An aspartate on one helix of the target sits in a nest of serine and threonine hydroxyls from the antibody's light chain. The target is a heavy-metal-associated domain-containing protein from Actinomycetota, and the binder is an antibody Fv. Nothing here has been measured: every structure and every change in binding is a model's prediction.

Target sequence: MMKKVELVAEDISCNHCKMTIEKGISNVDGVSSVTVDIDAKSVSIDLDDDGTSVDALIAEMDELGYPAKLVQSS

Starting design: VH: QVQLVQSGAEVKKPGASVKVSCKASGYTDDDRRLHWVRQAPGQGLEWMGYILPAFGATSYHQNFKDRVTMTRDTSISTAYMELSRLRSDDTAVYYCARKIDGVPIGFAMSIWGQGTTVTVSS VL: DIVMSQSPSSLSASVGDRVTITCKSSQSLIYGSGTSDLLAWYQQKPGKSPKLLIYWASSRLSGVPDRFSGSGSGTDFTLTISSLQPEDFATYYCQQSLPLYTFGQGTKLEIK

The two are predicted to dock like this:
């Protein structure tokens, strides 16, 4: 079972940002995939069912230098 | 496993500067904060600031902002902390520290250097 | 700065005892979406670097014995050692990172 987490980080601006985030987040235990959309400034993360929490992912983004917020669902 | 190896002990006079190095060995990610924390004899831990080695961005505690400079040389996986205008109460062990990759521990510090003793005496 | 106050500043205990150390922050440490606390606990032995035990207030780092447990939220936090072992005699520090990074003053745990 997979959870999907969507984050927005305003400081994403280039391919280097994308590479840094994808490398850093993909290494987190329980993350199965991560994709950065540079134009949308968004980070899409697939988590294993017992993976880490959203707050832990937000902290990991901040640690990488890209402060992020959870996208509000409708 | 990442290890942090710091430069050797220093003895300085008041008014001088000290520059401590912290070299990462093993696999390391330059995208993680590298912190500096000091501990005066018989006292607790005092956070001084951090650097993000990939970007060179820094965040300093207010108590050190006017006297500390944190830098890095990513080509040799080494960070530096320089403290100027030394006083006798700057006598302490200075540690570098960071988190381990892959474990989402927030902003906690799981990997510590061995410490560098700086003694400031006239 | 967020002030971190630990108590007691020192205590003596025997092997096998249950020990509780408290840490109070001057501000709430709740982070992100509001369910997690940025509070860590460290152990330090004389002449050695600090060792991380607990992160997110209650999560044990891999390799830390299960006799160590963290609890609490907001401003009031507790480290409990359920049955002291000889290797547990050390100084313990709490630490917040919301924002900046502030350590408590430490609690020295000595053998009786």
């Amino acid at each position: 079972m997979m959870k999907k987490v969507e984050l927005v980080a305003e400081d994403i601006s280039c391919n280097h940002c994308k590479m840094t985030i994808e490398k850093g987040i993909s290494n987190v235990d329980g993350v199965s995939s991560v994709t950065v959309d540079i134009d949308a400034k968004s980070v899409s993360i697939d988590l294993d069912d017992d993976g880490t929490s959203v707050d832990a992912l937000i902290a990991e983004m901040d640690e990488l230098g890209y402060p992020a917020k959870l996208v509000q669902s409708s | 496993q990442v290890q942090l190896v710091q430069s050797g002990a220093e003895v300085k006079k008041p008014g001088a500067s000290v520059k401590v190095s912290c070299k990462a060995s093993g696999y390391t990610d330059d995208d993680r904060r590298l912190h500096w924390v000091r501990q005066a004899p018989g006292q607790g831990l005092e956070w001084m600031g951090y650097i993000l080695p990939a970007f060179g961005a820094t965040s300093y505690h207010q108590n050190f902002k006017d006297r500390v400079t944190m830098t890095r040389d990513t080509s040799i996986s080494t960070a530096y902390m320089e403290l100027s205008r030394l006083r006798s109460d700057d006598t302490a062990v200075y540690y570098c520290a960071r988190k381990i990759d892959g474990v989402p521990i927030g902003f906690a510090m799981s990997i510590w250097g061995q410490g560098t003793t700086v003694t400031v005496s006239s | 700065d967020i002030v971190m106050s630990q108590s007691p500043s020192s205590l003596s205990a025997s092997v096998g005892d249950r020990v509780t150390i408290t840490c109070k922050s001057s501000q709430s440490l709740i982070y992100g979406s509001g369910t997690s606390d940025l509070l860590a606990w460290y152990q330090q032995k004389p002449g050695k670097s600090p060792k991380l035990l607990i992160y997110w207030a209650s999560s044990r780092l891999s390799g830390v014995p299960d006799r160590f447990s963290g609890s609490g939220s907001g401003t009031d936090f507790t480290l409990t050692i359920s049955s002291l072992q000889p290797e547990d005699f050390a100084t313990y520090y709490c630490q917040q990172s919301l924002p900046l990074y502030t350590f408590g003053q430490g609690t020295k745990l000595e053998i009786k």

Binder residues are marked HC (heavy chain) or LC (light chain), and unmarked residues belong to the target. Numbering is sequential along each chain, with no antibody scheme applied.

That aspartate is Asp55, hydrogen-bonded by LC Ser33, LC Thr35 and LC Ser36. The heavy chain meets an acidic patch, where HC Arg32 and HC Lys99 form salt bridges with Glu60, and HC Arg33 with Asp62 and Glu63. The rings of HC Phe107, LC Tyr31 and LC Trp56 gather around Ala59. Each mutant is built from, and compared with, the best design so far, which we call the parent.

HC D31Y + HC G106L, when placed in the starting design, shifts predicted binding very unfavorably. In the parent, HC Asp31 of CDR-H1 rests against Thr20, while HC Gly106 of CDR-H3 only grazes Ala59 and Glu60. The mutant cannot be placed reliably on the target. Both substitutions add bulk, so crowding is plausible, but we cannot blame either alone.

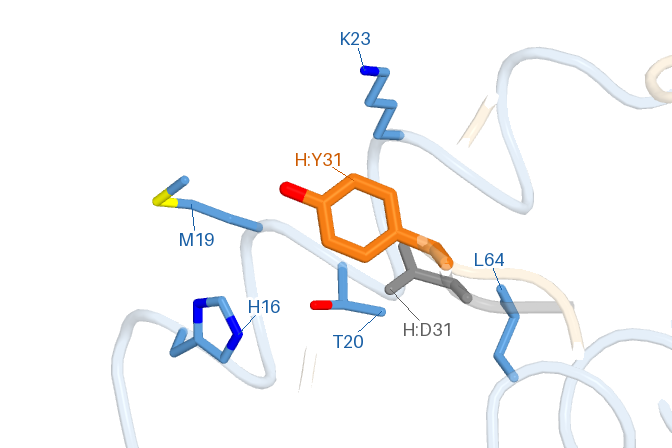
HC D31Y near His16, Met19, Thr20, Lys23 and Leu64, with the old side chain gray, the new one orange and target residues blue. These views use one predicted model apiece and draw its polar contacts as dashes; the discussion ignores those that don't recur across predictions.

Given HC R32Y + LC P99D, the model expects improved binding. In CDR-H1, the tyrosine trades arginine's salt bridge with Glu60 for a hydrogen bond, and extends the packing from Glu63 to Glu60 and Leu64. Elsewhere, HC Arg33 loses its bridge to Glu63, and LC Thr35 its bond to Asp55. LC position 99, in CDR-L3, makes no lasting target contact before or after, so the tyrosine is the likelier contributor, though this pair cannot prove it. Both substitutions carry forward.

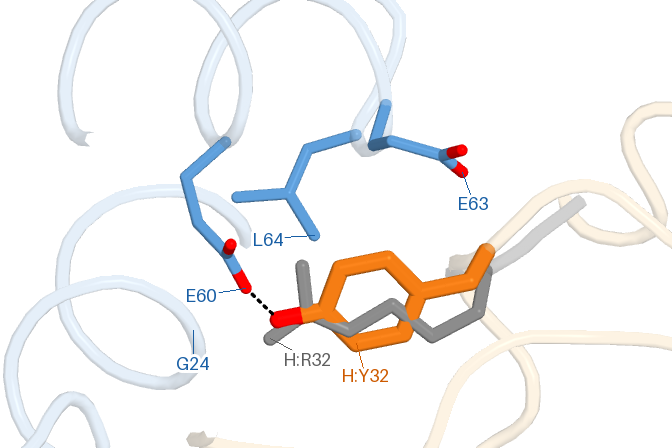
HC R32Y beside Gly24, Glu60, Glu63 and Leu64.

In the model, HC G102R appears to compromise binding. This CDR-H3 position keeps its backbone hydrogen bond with the target's Asp29, and the arginine adds a salt bridge to that residue and packing against Asn27. These added contacts do not explain the decline. The parent stays.

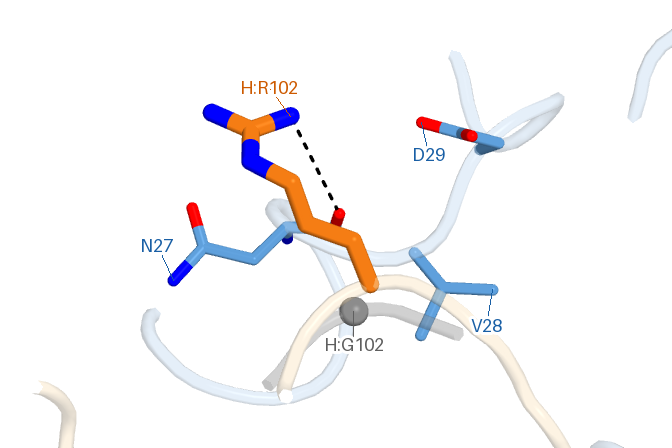
HC G102R with the target's Asn27, Val28 and Asp29.

If I had to sum up the prediction for HC R33Q, it would be "far worse." The parent's arginine, in CDR-H1, bridges to Asp62, lies against Glu63 and bonds to it through the backbone. With glutamine, the model finds no dependable arrangement for the complex. Glutamine can hydrogen-bond but is shorter and uncharged, which suggests that this acidic patch needs arginine's charge or reach.

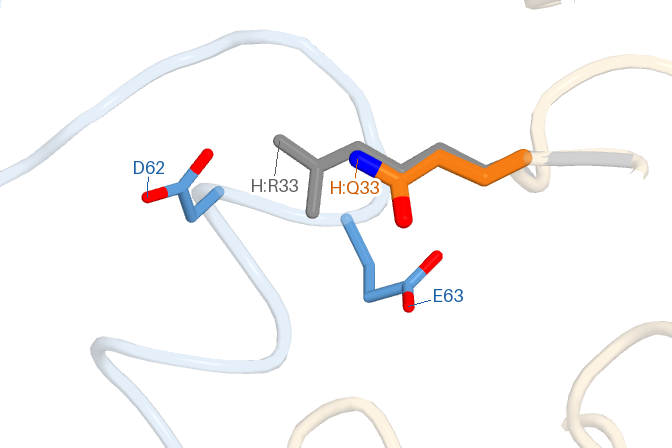
HC R33Q, overlaid on the parent's pose, near Asp62 and Glu63.

The thing to know about LC S36D is that it greatly weakens the modelled interaction. The serine in CDR-L1 touches Asp55 and hydrogen-bonds to it, whereas the mutant has no trustworthy binding geometry. The likely cause is that a hydroxyl donor has become a carboxylate, setting one negative charge against another.

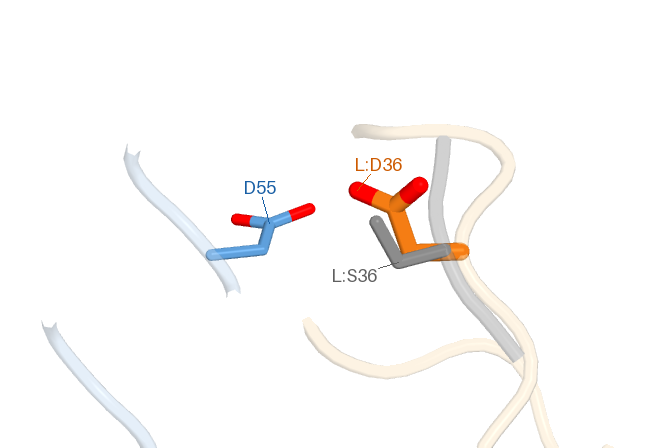
LC S36D, overlaid on the parent's pose, beside Asp55.

After HC L52Y, predicted affinity is about the same. The CDR-H2 leucine sits against Gly65. Tyrosine keeps that contact, reaches Leu64 and hydrogen-bonds to the backbone of Asp62. Extra contacts need not bring a net gain, and the parent keeps its leucine.

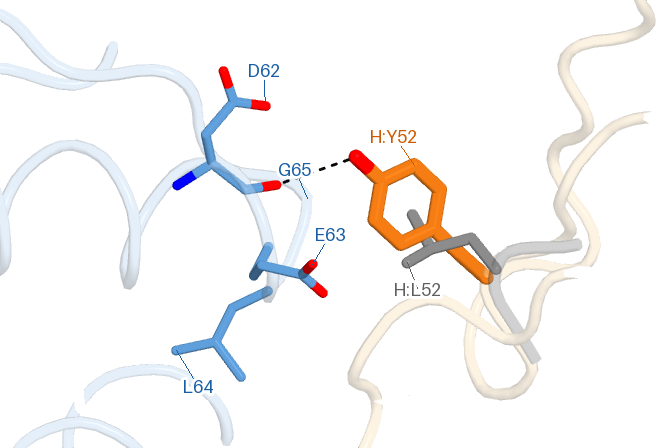
HC L52Y with Asp62, Glu63, Leu64 and Gly65.

HC Y32K, when placed in the parent, shifts computed binding unfavorably. Lysine still touches Glu63 but gives up the hydrogen bond to Glu60 and the packing against Glu60 and Leu64, although LC Thr35 regains its bond to Asp55. Even among acidic residues, a broad ring with a hydroxyl seems to suit this position better than a flexible cation.

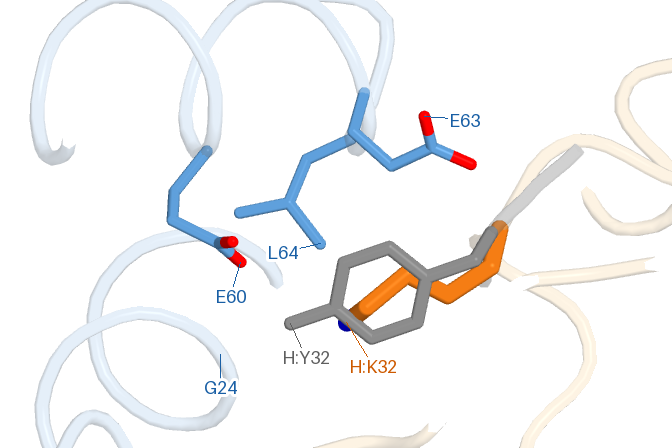
HC Y32K beside Gly24, Glu60, Glu63 and Leu64.

Given HC G102Y, the model expects better binding. Glycine's backbone bond with the target's Asp29 disappears, and the tyrosine lies against Gly24 and Asn27. Having no side chain, Gly24 plausibly leaves a shallow patch on its helix that a flat ring can cover. This mutant becomes the parent.

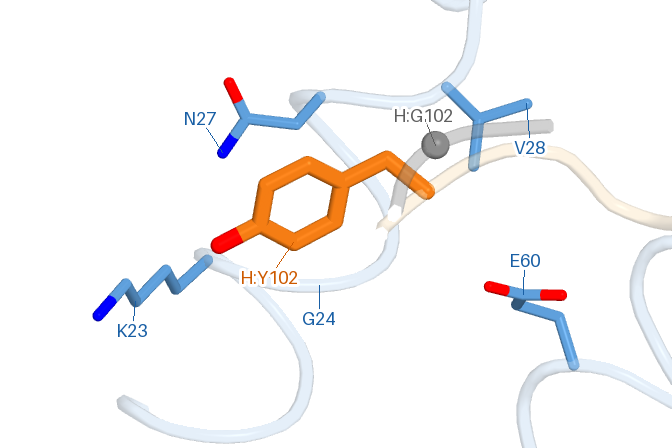
HC G102Y with Lys23, Gly24, Asn27, Val28 and Glu60.

By the calculation, HC R33Y + LC S36I appears to compromise binding severely. In the parent, HC Arg33 bridges to Asp62 and Glu63 while LC Ser36 bonds to Asp55; the mutant's placement is too uncertain to read contacts from. Each substitution removes a polar partner of a target carboxylate, so either or both could be responsible.

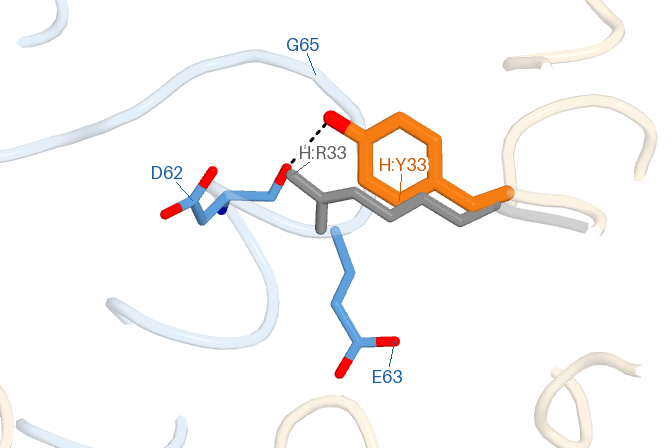
HC R33Y near Asp62, Glu63 and Gly65.

In a word, the prediction for HC D31R is "worse." Arginine keeps the aspartate's contact with Thr20, and also touches Leu64 and bonds to its backbone. However, HC Asp29 loses its salt bridge with Lys23, and HC Arg33 its bond to the backbone of Asp62. The disturbance to these neighbors may outweigh the local gain.

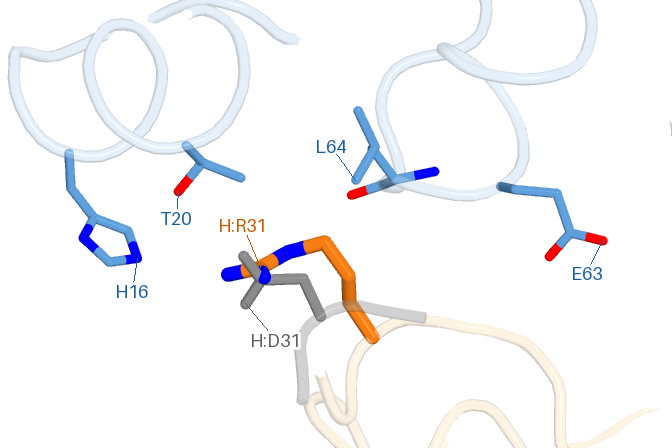
HC D31R with His16, Thr20, Glu63 and Leu64.

The thing to know about HC Y102T is that it weakens the predicted interaction. Threonine restores the backbone bond with the target's Asp29 but leaves Gly24 and Asn27 uncovered. HC Arg33 gains a backbone bond to Glu63, while LC Tyr31 loses its contact with Ile58 and a bond to the backbone of Ala59. The ring's packing seems worth more than the recovered bonds.

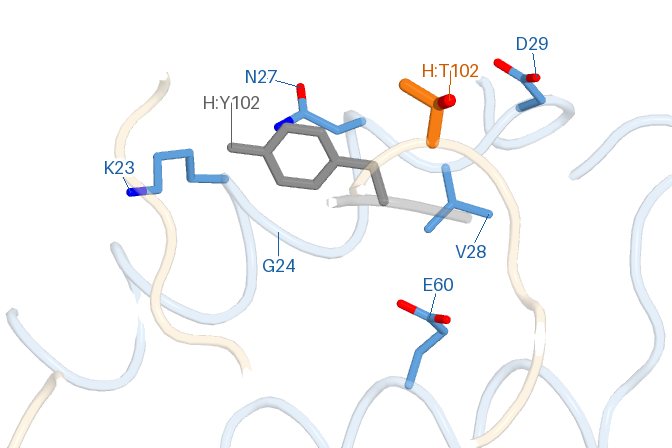
HC Y102T near the target's Gly24, Asn27, Val28 and Asp29.

After HC L52R, predicted affinity is higher. Where leucine only leans on Gly65, arginine forms a salt bridge with Asp62 and hydrogen-bonds to the backbones of Asp62 and Glu63. Its guanidinium probably suits the end of this helix, where backbone carbonyls lie beside a carboxylate. Backbone bonds also form from HC Arg33 to Glu63 and from LC Ser36 to Asp55. In exchange, HC Asp29 releases Lys23, HC Asp31 leaves Thr20, and HC Arg33 loses its bond to the Asp62 backbone. We take this mutant as the parent.

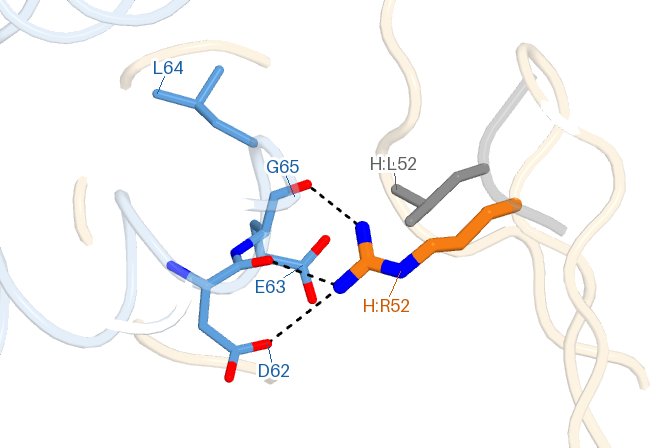
HC L52R with Asp62, Glu63, Leu64 and Gly65.

Placed in this parent, HC Y102K shifts modelled binding very unfavorably. Lysine retains the contact with Asn27 but loses Gly24. That fits a preference for a ring here, though the contact change alone hardly explains so large a drop.

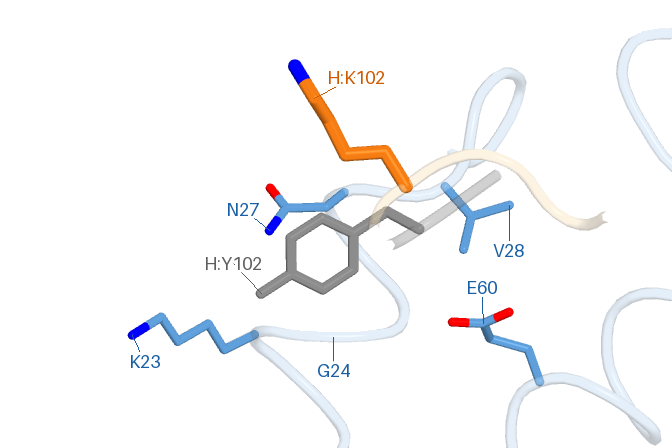
HC Y102K with Lys23, Gly24, Asn27, Val28 and Glu60.

Given LC I30L, the model expects essentially unaltered binding. Neither isomer engages the target consistently from this CDR-L1 position, so the swap probably goes unnoticed at the interface. The isoleucine stays.

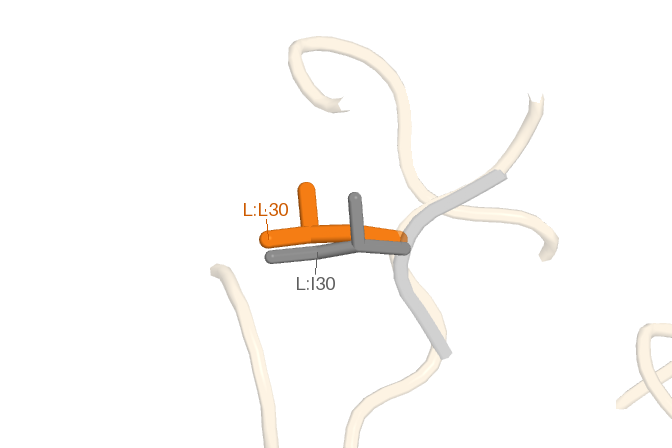
LC I30L, with no target residue near enough to be drawn.

In the model, HC D29F + HC R33Q appears to compromise binding badly. HC Asp29 has no stable target contact in the parent, whereas HC Arg33 bridges to Asp62 and Glu63. The mutant yields no reliable complex. HC R33Q is very damaging alone in an earlier parent and may suffice here, leaving the effect of the phenylalanine unknown.

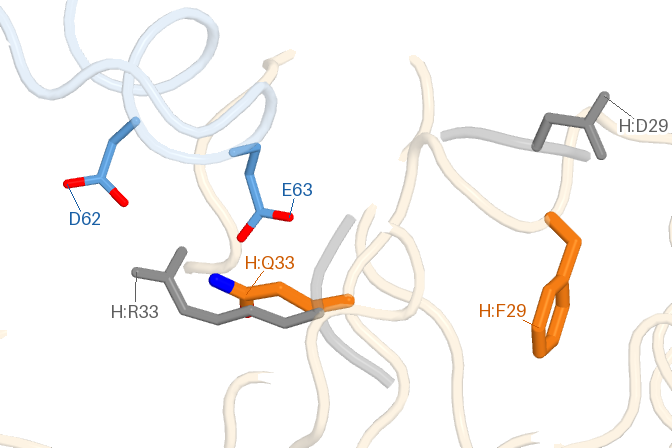
HC D29F + HC R33Q, overlaid on the parent's pose, with Asp62 and Glu63.

The best design overall carries HC R32Y + HC L52R + HC G102Y + LC P99D. It is predicted to bind far better than the starting design, and the model is confident of its interface.

Final design: VH: QVQLVQSGAEVKKPGASVKVSCKASGYTDDDYRLHWVRQAPGQGLEWMGYIRPAFGATSYHQNFKDRVTMTRDTSISTAYMELSRLRSDDTAVYYCARKIDYVPIGFAMSIWGQGTTVTVSS VL: DIVMSQSPSSLSASVGDRVTITCKSSQSLIYGSGTSDLLAWYQQKPGKSPKLLIYWASSRLSGVPDRFSGSGSGTDFTLTISSLQPEDFATYYCQQSLDLYTFGQGTKLEIK

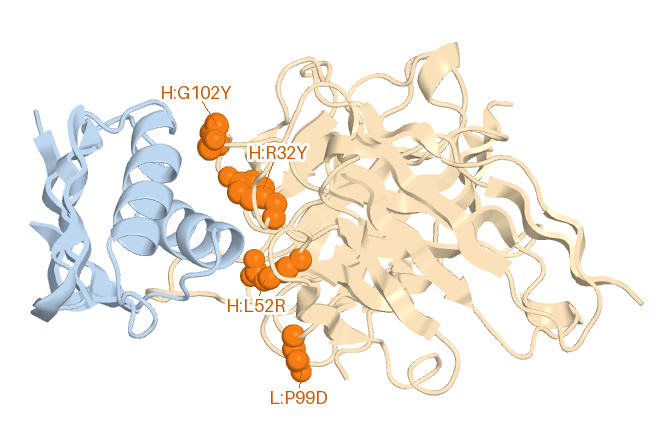
The whole final complex, with the target pale blue, the binder pale orange and side chains that differ from the start as orange spheres.

What does this target want from a binder? At Asp62 and Glu63, the predictions favor arginines at HC positions 33 and 52. They favor tyrosine at HC position 32, bonding to Glu60 and covering Glu63 and Leu64, and at HC position 102, lying over Gly24 and Asn27. Around Asp55, they favor small hydroxyl donors, most clearly LC Ser36. The salt bridge from HC Lys99 to Glu60, the rings around Ala59 and the contact of HC Pro104 with Val28 and Thr52 complete the modelled interface, though no mutant tests them.

The predictions argue against removing HC Arg33, facing Asp55 with a carboxylate, and enlarging HC positions 31 and 106 together. They also discourage adding positive charge just because the site is acidic: arginine at HC position 31, lysine at HC position 32 and either at HC position 102 all lower predicted binding.